# Editing a minibinder against transcription factor MYB74-like

The target is transcription factor MYB74-like, from Pentapetalae.

Target sequence: MGRSPCCENTSELRKGPWTSDEDEKLVNFIKNHGLIHGRSWKYVAKAAGLKRCGKSCRLRWTNYLKPDIKRGRFTLQEEDMIINLHSTLGNKWSKIAAHLPGRTDNDIKNYWNSHLRKKLIEKGIDPVTHMPKPDPKMEMATVS

Starting minibinder: PPDKRPFYEALARVRRAVEEAVRKGASIDEAIRLGIKLRDELWDGVARGELTAREAQRLWSEAQRYIQSYN

This is the structural model for those sequences.
Amino acid sequence: MGRSPCCENTSELRKGPWTSDEDEKLVNFIKNHGLIHGRSWKYVAKAAGLKRCGKSCRLRWTNYLKPDIKRGRFTLQEEDMIINLHSTLGNKWSKIAAHLPGRTDNDIKNYWNSHLRKKLIEKGIDPVTHMPKPDPKMEMATVS
Amino acid sequence: PPDKRPFYEALARVRRAVEEAVRKGASIDEAIRLGIKLRDELWDGVARGELTAREAQRLWSEAQRYIQSYN
């Protein structure tokens, strides 16, 4: 496998955090030309004048720059809605997202996995069943 | 011993809401609402000693099964 197909010369492709200038270039290109059917994000990066790989451009756009994406952290109301919907629907992230305008199923899944699941565990709640985990003392009813 | 019939009646309401959604081809939202209400009622029932955590989990698992069988 010797060489990376798109990254042999790292001085051509920038790594690290996106700058506001890069964000502006990507946003302006998409505003003026649209996301074009049949063309890759590698084409978008080049046509927008970016020194970023196509995957980086796709992730930046879909997760941060799309105008219908809410910015910042989930609100407490959104957290409660995700928890309640997950308790009934399970891991049906696209169905859960239908109840949270401006949030993607991927955003909700990521937030669940990185934050909400742990929050439930810390409260003694099983994140699969959404019920209190059985306490051995509480479950030792009538074994005798 | 505490009366557990209200919990079984609440579960039946969830089942019927799912059946109604299937029959009409409607959204599952009413069953979700009733399911969340049931979850909270089961939790409160455990806290008051009206049923065990195991009983509550069994009833809740059945409600989840009904709701998740839709679509």
């Amino acid at each position: 496998m010797g060489r990376s197909p798109c990254c042999e010369n790292t001085s051509e492709l920038r790594k690290g955090p996106w700058t506001s200038d890069e964000d502006e270039k990507l946003v302006n290109f998409i505003k003026n030309h649209g996301l074009i059917h049949g063309r890759s994000w590698k084409y978008v990066a080049k046509a927008a004048g970016l020194k970023r790989c196509g995957k980086s451009c796709r992730l930046r756009w879909t997760n941060y720059l799309k105008p219908d994406i809410k910015r910042g952290r989930f609100t407490l109301q959104e957290e409660d809605m995700i928890i309640n919907l997950h308790s009934t629907l399970g891991n049906k992230w696209s169905k859960i997202a239908a109840h949270l305008p401006g949030r993607t199923d991927n955003d909700i899944k990521n937030y669940w996995n990185s934050h909400l699941r742990k929050k439930l565990i810390e409260k003694g709640i099983d994140p699969v069943t959404h019920m209190p985990k059985p306490d051995p003392k509480m479950e030792m009813a009538t074994v005798s | 011993p505490p009366d557990k019939r209200p919990f079984y009646e609440a579960l039946a309401r969830v089942r019927r809401a799912v059946e109604e959604a299937v029959r009409k081809g409607a959204s599952i939202d009413e069953a979700i609402r009733l399911g969340i209400k049931l979850r909270d009622e089961l939790w409160d029932g455990v806290a008051r000693g009206e049923l065990t955590a195991r009983e509550a989990q069994r009833l809740w698992s059945e409600a989840q099964r009904y709701i998740q069988s839709y679509n």

All structures and binding effects here are model predictions, so experiments might show something different.

## 1. Tyr66Trp

Problem: What does Tyr66Trp, a larger aromatic side chain in the binder's third helix, do to the starting design?

Solution: Computed binding stays about the same. Neither ring makes steady contact with the target, so the extra surface appears to go unused. Elsewhere, binder Gln57 picks up a contact with target Thr129, without evident benefit. The starting design remains the incumbent, the best so far.

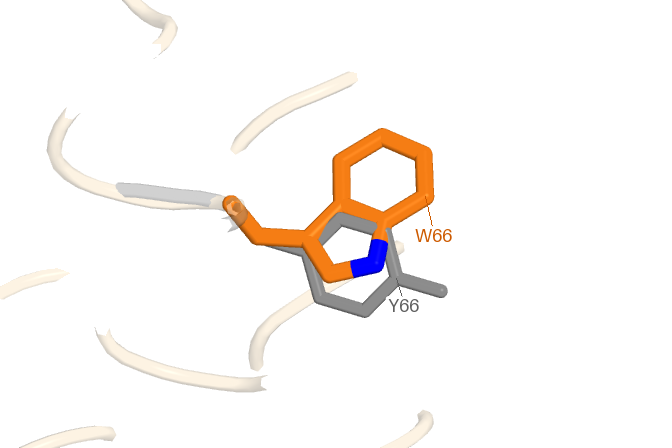
Tyr66Trp, with the old side chain gray and the new one orange; target residues, blue in close-ups, are too distant to appear here. These views use one predicted model apiece and draw its polar contacts as dashes; some don't hold up in repeat predictions, and the text doesn't count them.

## 2. Arg39Gln

Problem: How does Arg39Gln, which removes a positive charge from the second helix, fare?

Solution: The variant comes out far behind in the prediction. Arginine hydrogen-bonds to target Asn84 and Ser87. Glutamine keeps the Ser87 bond and adds one to the target's His130 backbone, but loses Asn84. Arginine's long reach and branched, charged tip probably suit this polar site better, and it stays.

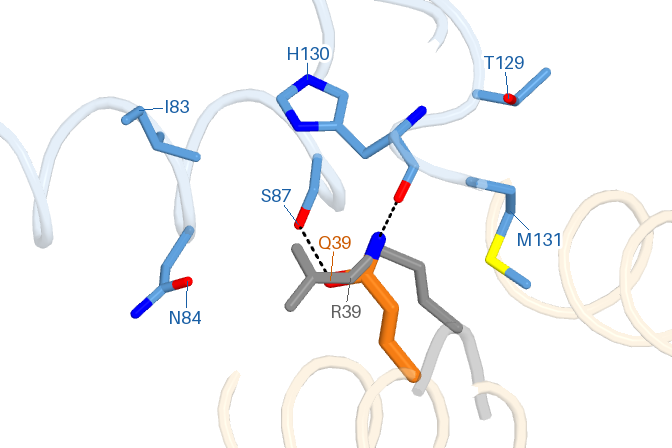
Arg39Gln beside target Asn84, Ser87, His130 and their neighbors.

## 3. Ile36Ser

Problem: What happens when Ile36Ser puts a small polar residue into the second helix?

Solution: Computed binding goes down sharply. Isoleucine rests against target Asn84, whereas serine only grazes Asn84, Ser87 and Thr88. Binder Arg39 also loses its hydrogen bond to Asn84, although binder Gln64 gains one to the target's Val128 backbone. Isoleucine may both fill space and support its arginine neighbor.

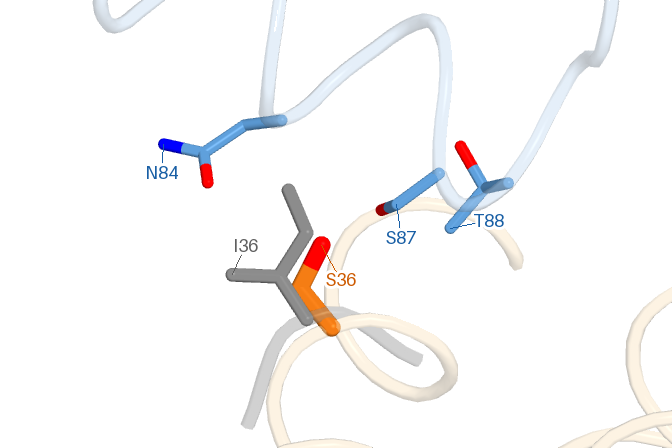
Ile36Ser with target Asn84, Ser87 and Thr88.

## 4. Trp43Arg

Problem: What follows from Trp43Arg, which trades a rigid ring system in the second helix for a flexible, charged chain?

Solution: Computed binding goes up by a wide margin. Tryptophan lies against target Pro132. Arginine instead packs against Ile125 and Met131 and hydrogen-bonds to the His130 backbone, all in a target loop. Binder Arg39 and Leu42 now reach Met131 too, and binder Gln57 meets Thr129.

A slender chain with a polar tip seems to let the helix settle around this loop. This variant becomes the incumbent, and Arg43 is carried forward.

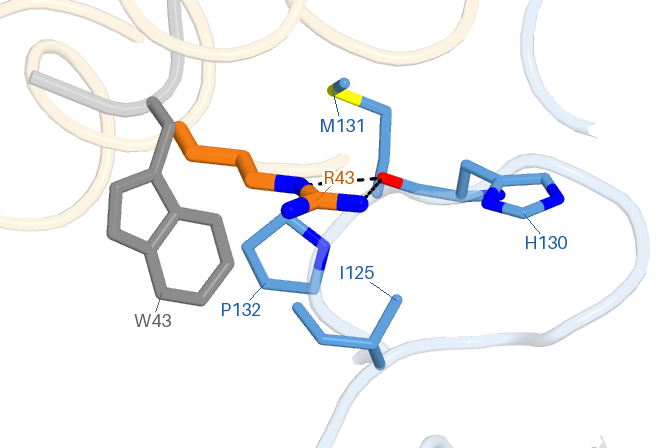
Trp43Arg with target Ile125, His130, Met131 and Pro132.

## 5. Ile36Tyr

Problem: How does Ile36Tyr, an aromatic replacement in the second helix, compare with the incumbent?

Solution: It comes out behind in the prediction. Tyrosine leans on target Asn84 just as isoleucine does, so its added bulk finds no new partner. Meanwhile, the backbone hydrogen bond between binder Gln68 and target Lys92 disappears. The ring may fit less comfortably, shifting the binder enough to affect a distant contact.

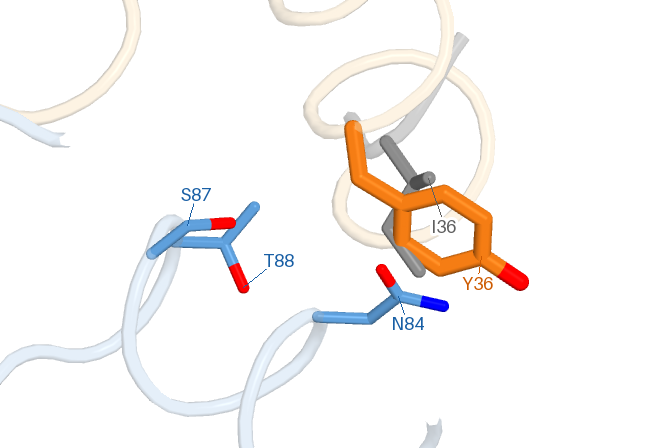
Ile36Tyr near target Asn84, Ser87 and Thr88.

## 6. Arg48Lys

Problem: Does Arg48Lys, one basic residue for another in the second helix, matter?

Solution: Computed binding is essentially unchanged. Neither side chain engages the target consistently, and the charge is preserved, so the interface presumably has little way to sense the swap. The incumbent keeps Arg48.

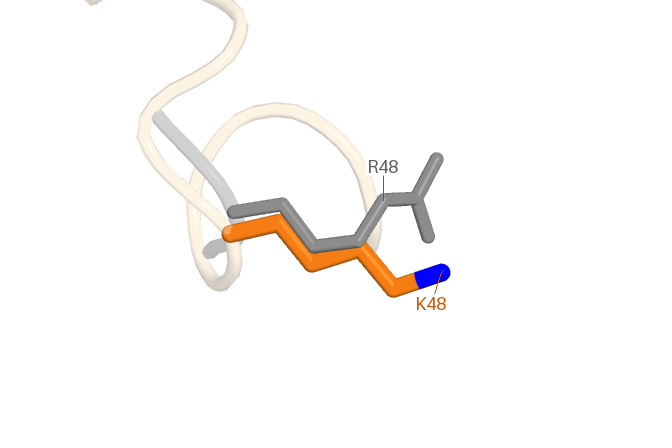
Arg48Lys, with no target residue close enough to draw.

## 7. Tyr70Phe

Problem: What is the effect of Tyr70Phe, which removes a hydroxyl from the binder's C-terminal tail?

Solution: The two designs finish about level in the prediction. Tyr70 makes a backbone hydrogen bond to target Lys95, while Phe70 has no lasting contact. Both that bond and the hydroxyl appear dispensable, but the edit offers no gain and is left out.

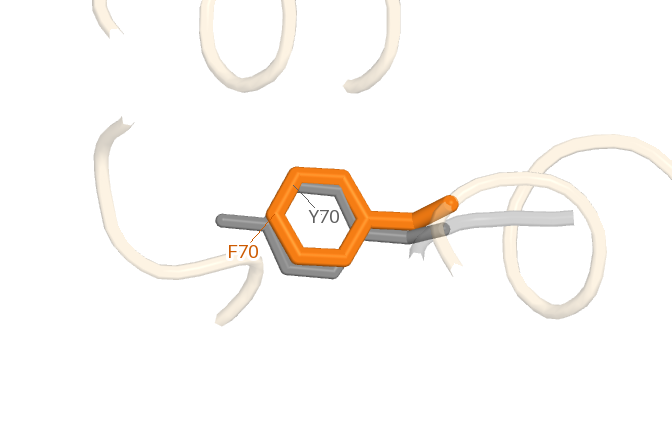
Tyr70Phe, with no target residue within drawing range.

## 8. Arg43Gln

Problem: What does Arg43Gln, a neutral polar substitution, do to the incumbent?

Solution: Computed binding holds roughly steady. Like arginine, glutamine packs against target Ile125 and Met131 and hydrogen-bonds to the His130 backbone. Farther away, binder Asp29 loses its bond to target His99, and binder Ile32 leaves target Leu85. The result suggests that reach and hydrogen bonding matter more than charge at position 43. Arginine stays.

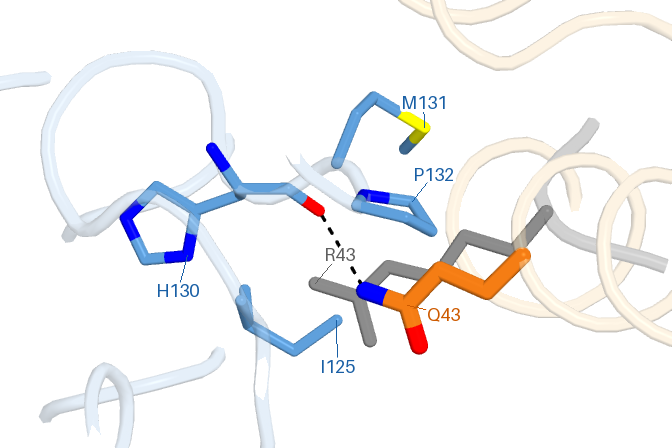
Arg43Gln alongside target Ile125, His130, Met131 and Pro132.

## 9. Ile36Ala

Problem: How does the second helix respond when Ile36Ala trims a side chain to a methyl group?

Solution: Computed binding goes down, though less than it does with serine. Alanine merely brushes target Asn84 and Thr88, where isoleucine sits firmly against Asn84. With two small residues and one large residue behind, this site seems to favor an intermediate size.

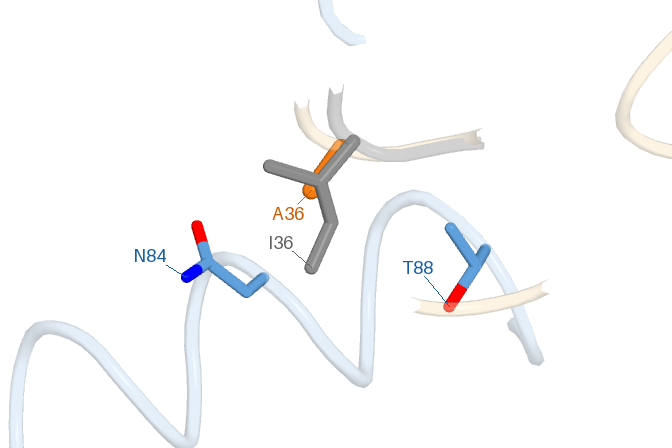
Ile36Ala with target Asn84 and Thr88.

## 10. Asn71Asp

Problem: What comes of Asn71Asp, which adds a negative charge at the binder's C-terminus?

Solution: The prediction shows no clear change. Asparagine only skims target Lys95, while aspartate forms a salt bridge with it. Charge pairs on a mobile, exposed tail often contribute little because water competes for both partners, which may be the case here. The edit is not kept.

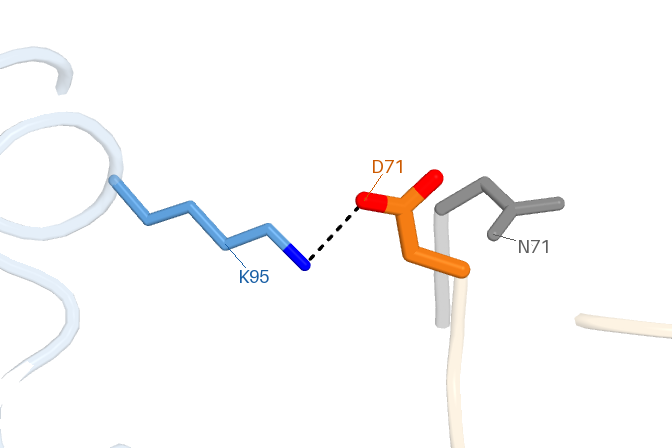
Asn71Asp next to target Lys95.

## 11. Ala56Phe

Problem: What happens when Ala56Phe places a large ring in the third helix?

Solution: In the prediction, the variant falls far behind. Alanine packs against target Met131, and phenylalanine touches both Met131 and Pro132. However, binder Arg39, Leu42 and Arg43 all lose their packing with Met131. The ring probably intrudes on the space where the binder cradles this methionine, gaining a contact at its neighbors' expense.

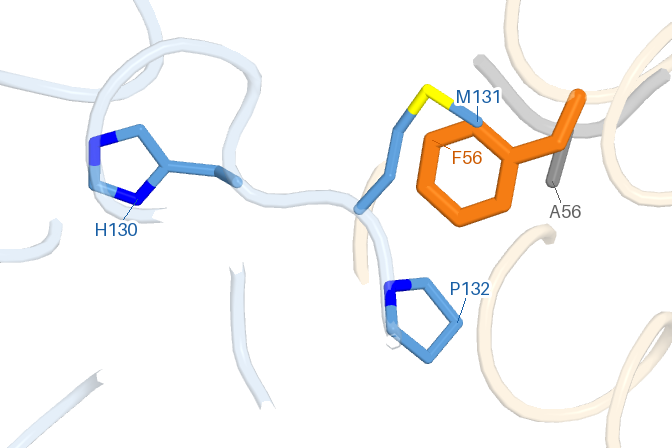
Ala56Phe with target His130, Met131 and Pro132.

## 12. Gln57Ala

Problem: How does Gln57Ala, which shortens the next side chain along the third helix, fare?

Solution: Computed binding hardly moves. Alanine still lies against target Thr129 and Met131, as glutamine does. The useful packing here may come from the part of the residue nearest the backbone, with the amide adding little in this design. The incumbent retains Gln57.

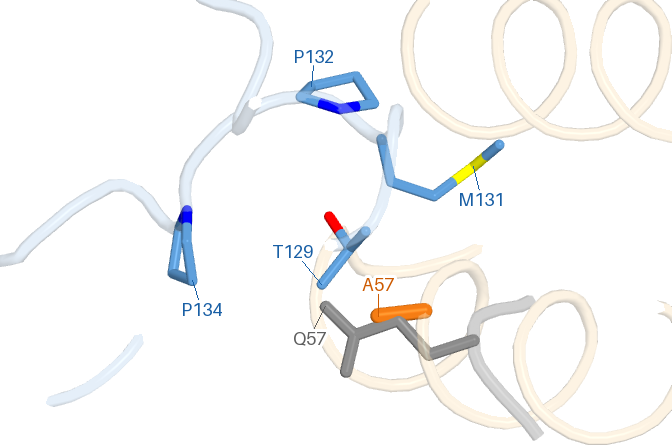
Gln57Ala beside target Thr129, Met131, Pro132 and Pro134.

## 13. Ala56Leu

Problem: What does Ala56Leu, a branched aliphatic substitution, do?

Solution: Computed binding goes down, although less steeply than with phenylalanine. Leucine keeps alanine's contact with target Met131, but binder Arg43 loses target Ile125, and binder Gln57 loses Thr129 and Met131. Even a side chain chemically well matched to methionine seems to hold the target loop away if it is too large.

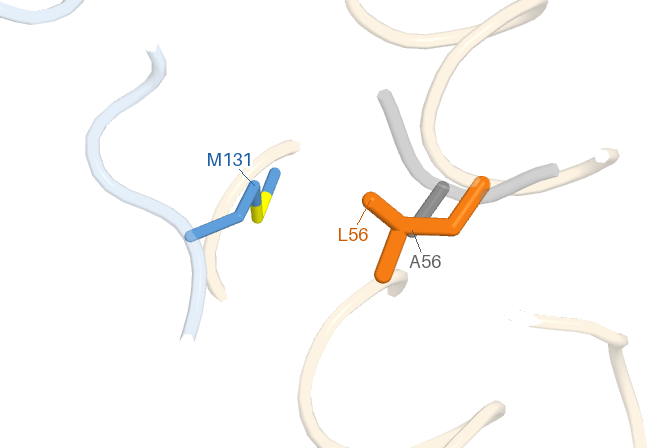
Ala56Leu against target Met131.

## 14. Ala56Glu

Problem: How does the design respond to an acidic residue at the same position, Ala56Glu?

Solution: This variant comes out well behind in the prediction, a large loss. Glutamate still touches target Met131, but binder Arg39 and Leu42 no longer do, and binder Arg43 parts from target Ile125. A new backbone hydrogen bond from binder Tyr70 to target Lys92 does not compensate. Crowding is again the likely problem, perhaps compounded by placing a charge against a nonpolar side chain.

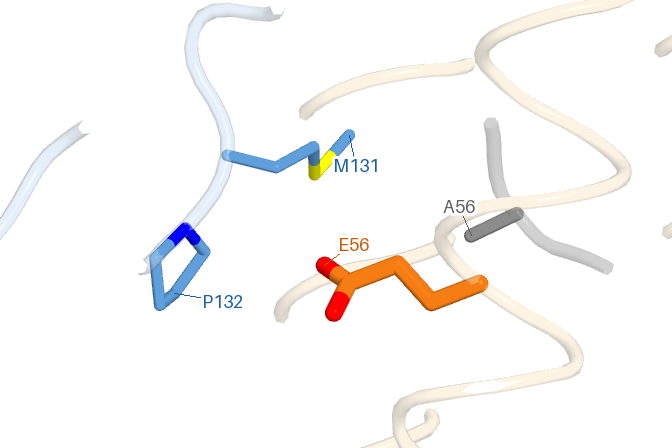
Ala56Glu with target Met131 and Pro132.

## 15. Arg39Met

Problem: What is the effect of Arg39Met, which keeps a long side chain but makes it nonpolar?

Solution: Computed binding goes down steeply. In the incumbent, arginine packs against target Met131 and hydrogen-bonds to Asn84 and Ser87. Methionine packs against Met131 and Ser87 but makes neither bond. Both glutamine and methionine give up the Asn84 bond and the positive charge, so either or both may account for arginine's advantage.

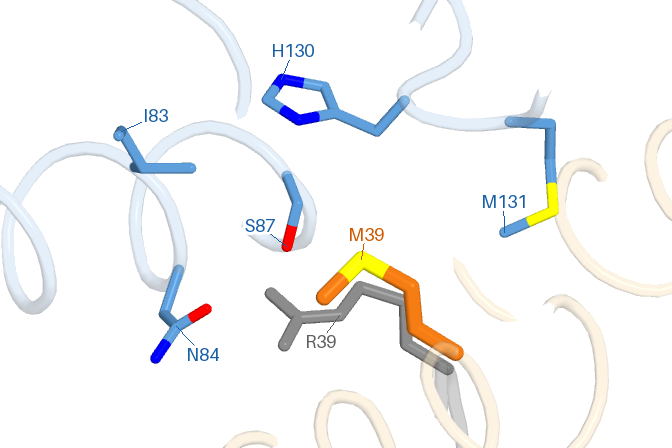
Arg39Met among target Ile83, Asn84, Ser87, His130 and Met131.

## 16. Ile36Phe

Problem: How does Ile36Phe, an aromatic ring without tyrosine's hydroxyl, compare?

Solution: The prediction puts it behind the incumbent. Phenylalanine spreads across target Asn84, Leu85 and Thr88, a broader footprint than isoleucine's contact with Asn84, while binder Ile32 loses Leu85. The contacts alone do not explain the drop. Since tyrosine also trails, ring size or shape is a likelier cause than the hydroxyl.

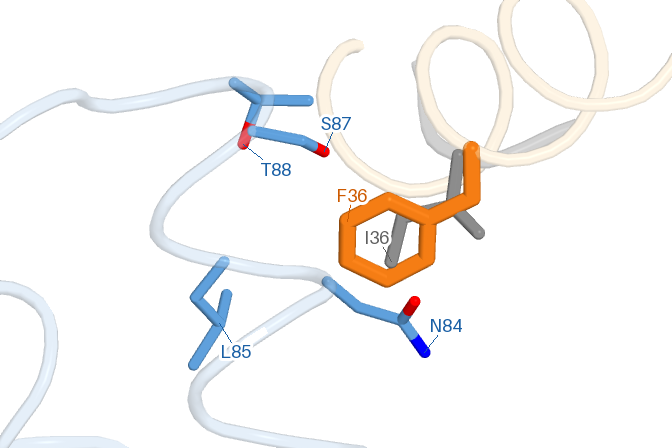
Ile36Phe with target Asn84, Leu85, Ser87 and Thr88.

## 17. Asp29Asn

Problem: What happens when Asp29Asn neutralizes a charge near the start of the second helix?

Solution: Computed binding remains much as it was. Aspartate hydrogen-bonds to target His99, which asparagine only brushes, and elsewhere binder Thr52 gains a contact with target Thr142. The His99 bond also vanishes at no clear cost with Arg43Gln, so it is probably a minor contributor. Asp29 stays.

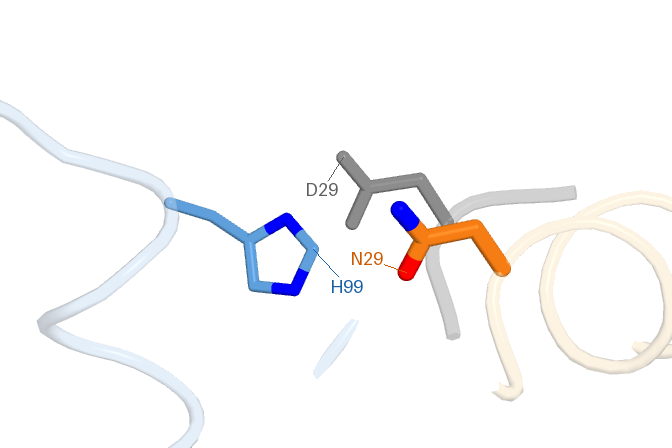
Asp29Asn beside target His99.

## 18. Arg43Asn

Problem: What does Arg43Asn, an amide one carbon shorter than glutamine, do?

Solution: It comes out far behind in the prediction. Asparagine loses arginine's packing against target Ile125 and Met131, along with the His130 backbone bond, and rests on Pro132 as the original tryptophan does. Binder Arg39, Leu42 and Gln57 also lose Met131. Position 43 appears to need a chain long and flexible enough to reach that backbone, which arginine and glutamine both provide.

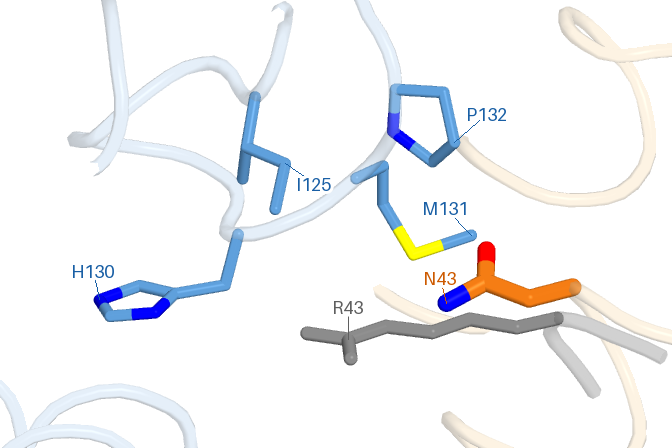
Arg43Asn with target Ile125, His130, Met131 and Pro132.

## 19. Trp60Met

Problem: How does Trp60Met, a smaller and more flexible hydrophobic residue in the third helix, fare?

Solution: Computed binding goes up. Tryptophan packs against target Ser87, Thr88 and Met131 and hydrogen-bonds to the Thr129 backbone, while methionine keeps only Met131. Around it, binder Arg39 gains packing with target His130, and binder Gln57 and Gln64 gain hydrogen bonds to target Asp126 and the Val128 backbone, respectively.

There are further losses: binder Ile32 leaves target Leu85, Arg43 leaves Ile125, and Arg39 gives up its Ser87 bond. Removing bulk may let the target loop nestle in more favorably, though the mixed changes leave the cause uncertain. This variant becomes the incumbent.

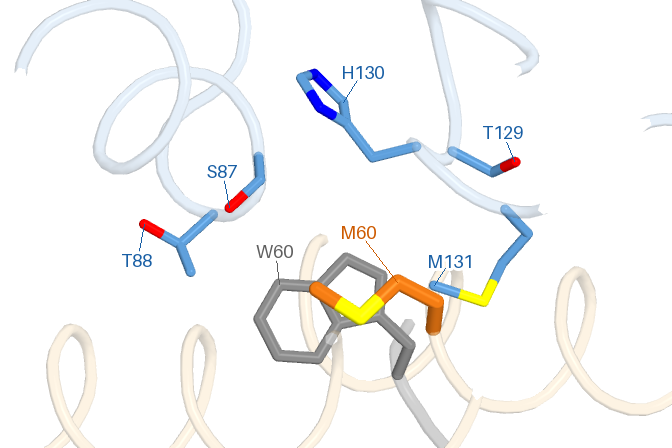
Trp60Met with target Ser87, Thr88, Thr129, His130 and Met131.

## What this target wants from a binder

The best design overall is Trp43Arg/Trp60Met, which comes out far ahead of the start in the prediction and has a confidently modelled interface.

Final sequence: PPDKRPFYEALARVRRAVEEAVRKGASIDEAIRLGIKLRDELRDGVARGELTAREAQRLMSEAQRYIQSYN

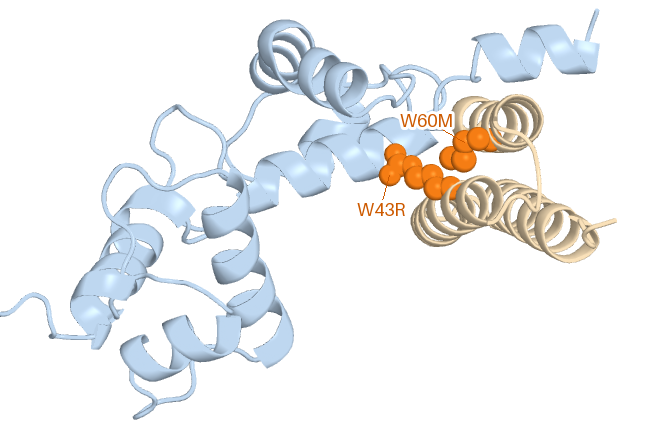
The final complex, with the target pale blue, the binder pale orange and the side chains changed from the start as orange spheres.

The predictions favor a binder that makes room for the target loop around Met131. Binder positions 39, 42, 43, 56, 57 and 60 all pack against that methionine. Position 43 does best with a long, flexible side chain that hydrogen-bonds to the target's His130 backbone, either arginine or glutamine. Position 56 favors tiny alanine over every larger residue tried, and position 60 prefers methionine to tryptophan.

At the target helix bearing Asn84, the predictions favor binder Arg39 for hydrogen bonding and medium-sized, nonpolar Ile36 for packing. Binder Ile32, Gln64, Ile67 and Gln68 extend the interface across the target stretch from Ser87 to Lys92, and Arg54 forms a salt bridge with target Glu139, but no edit tests these residues. The edits tried at binder positions 29, 48, 57, 66, 70 and 71 make little predicted difference.

The predictions argue against bulk or an acidic side chain at 56, asparagine or tryptophan at 43, tiny or aromatic residues at 36, and giving up arginine at 39. Around Met131, they favor side chains that leave their neighbors well placed, even when that means making fewer contacts of their own.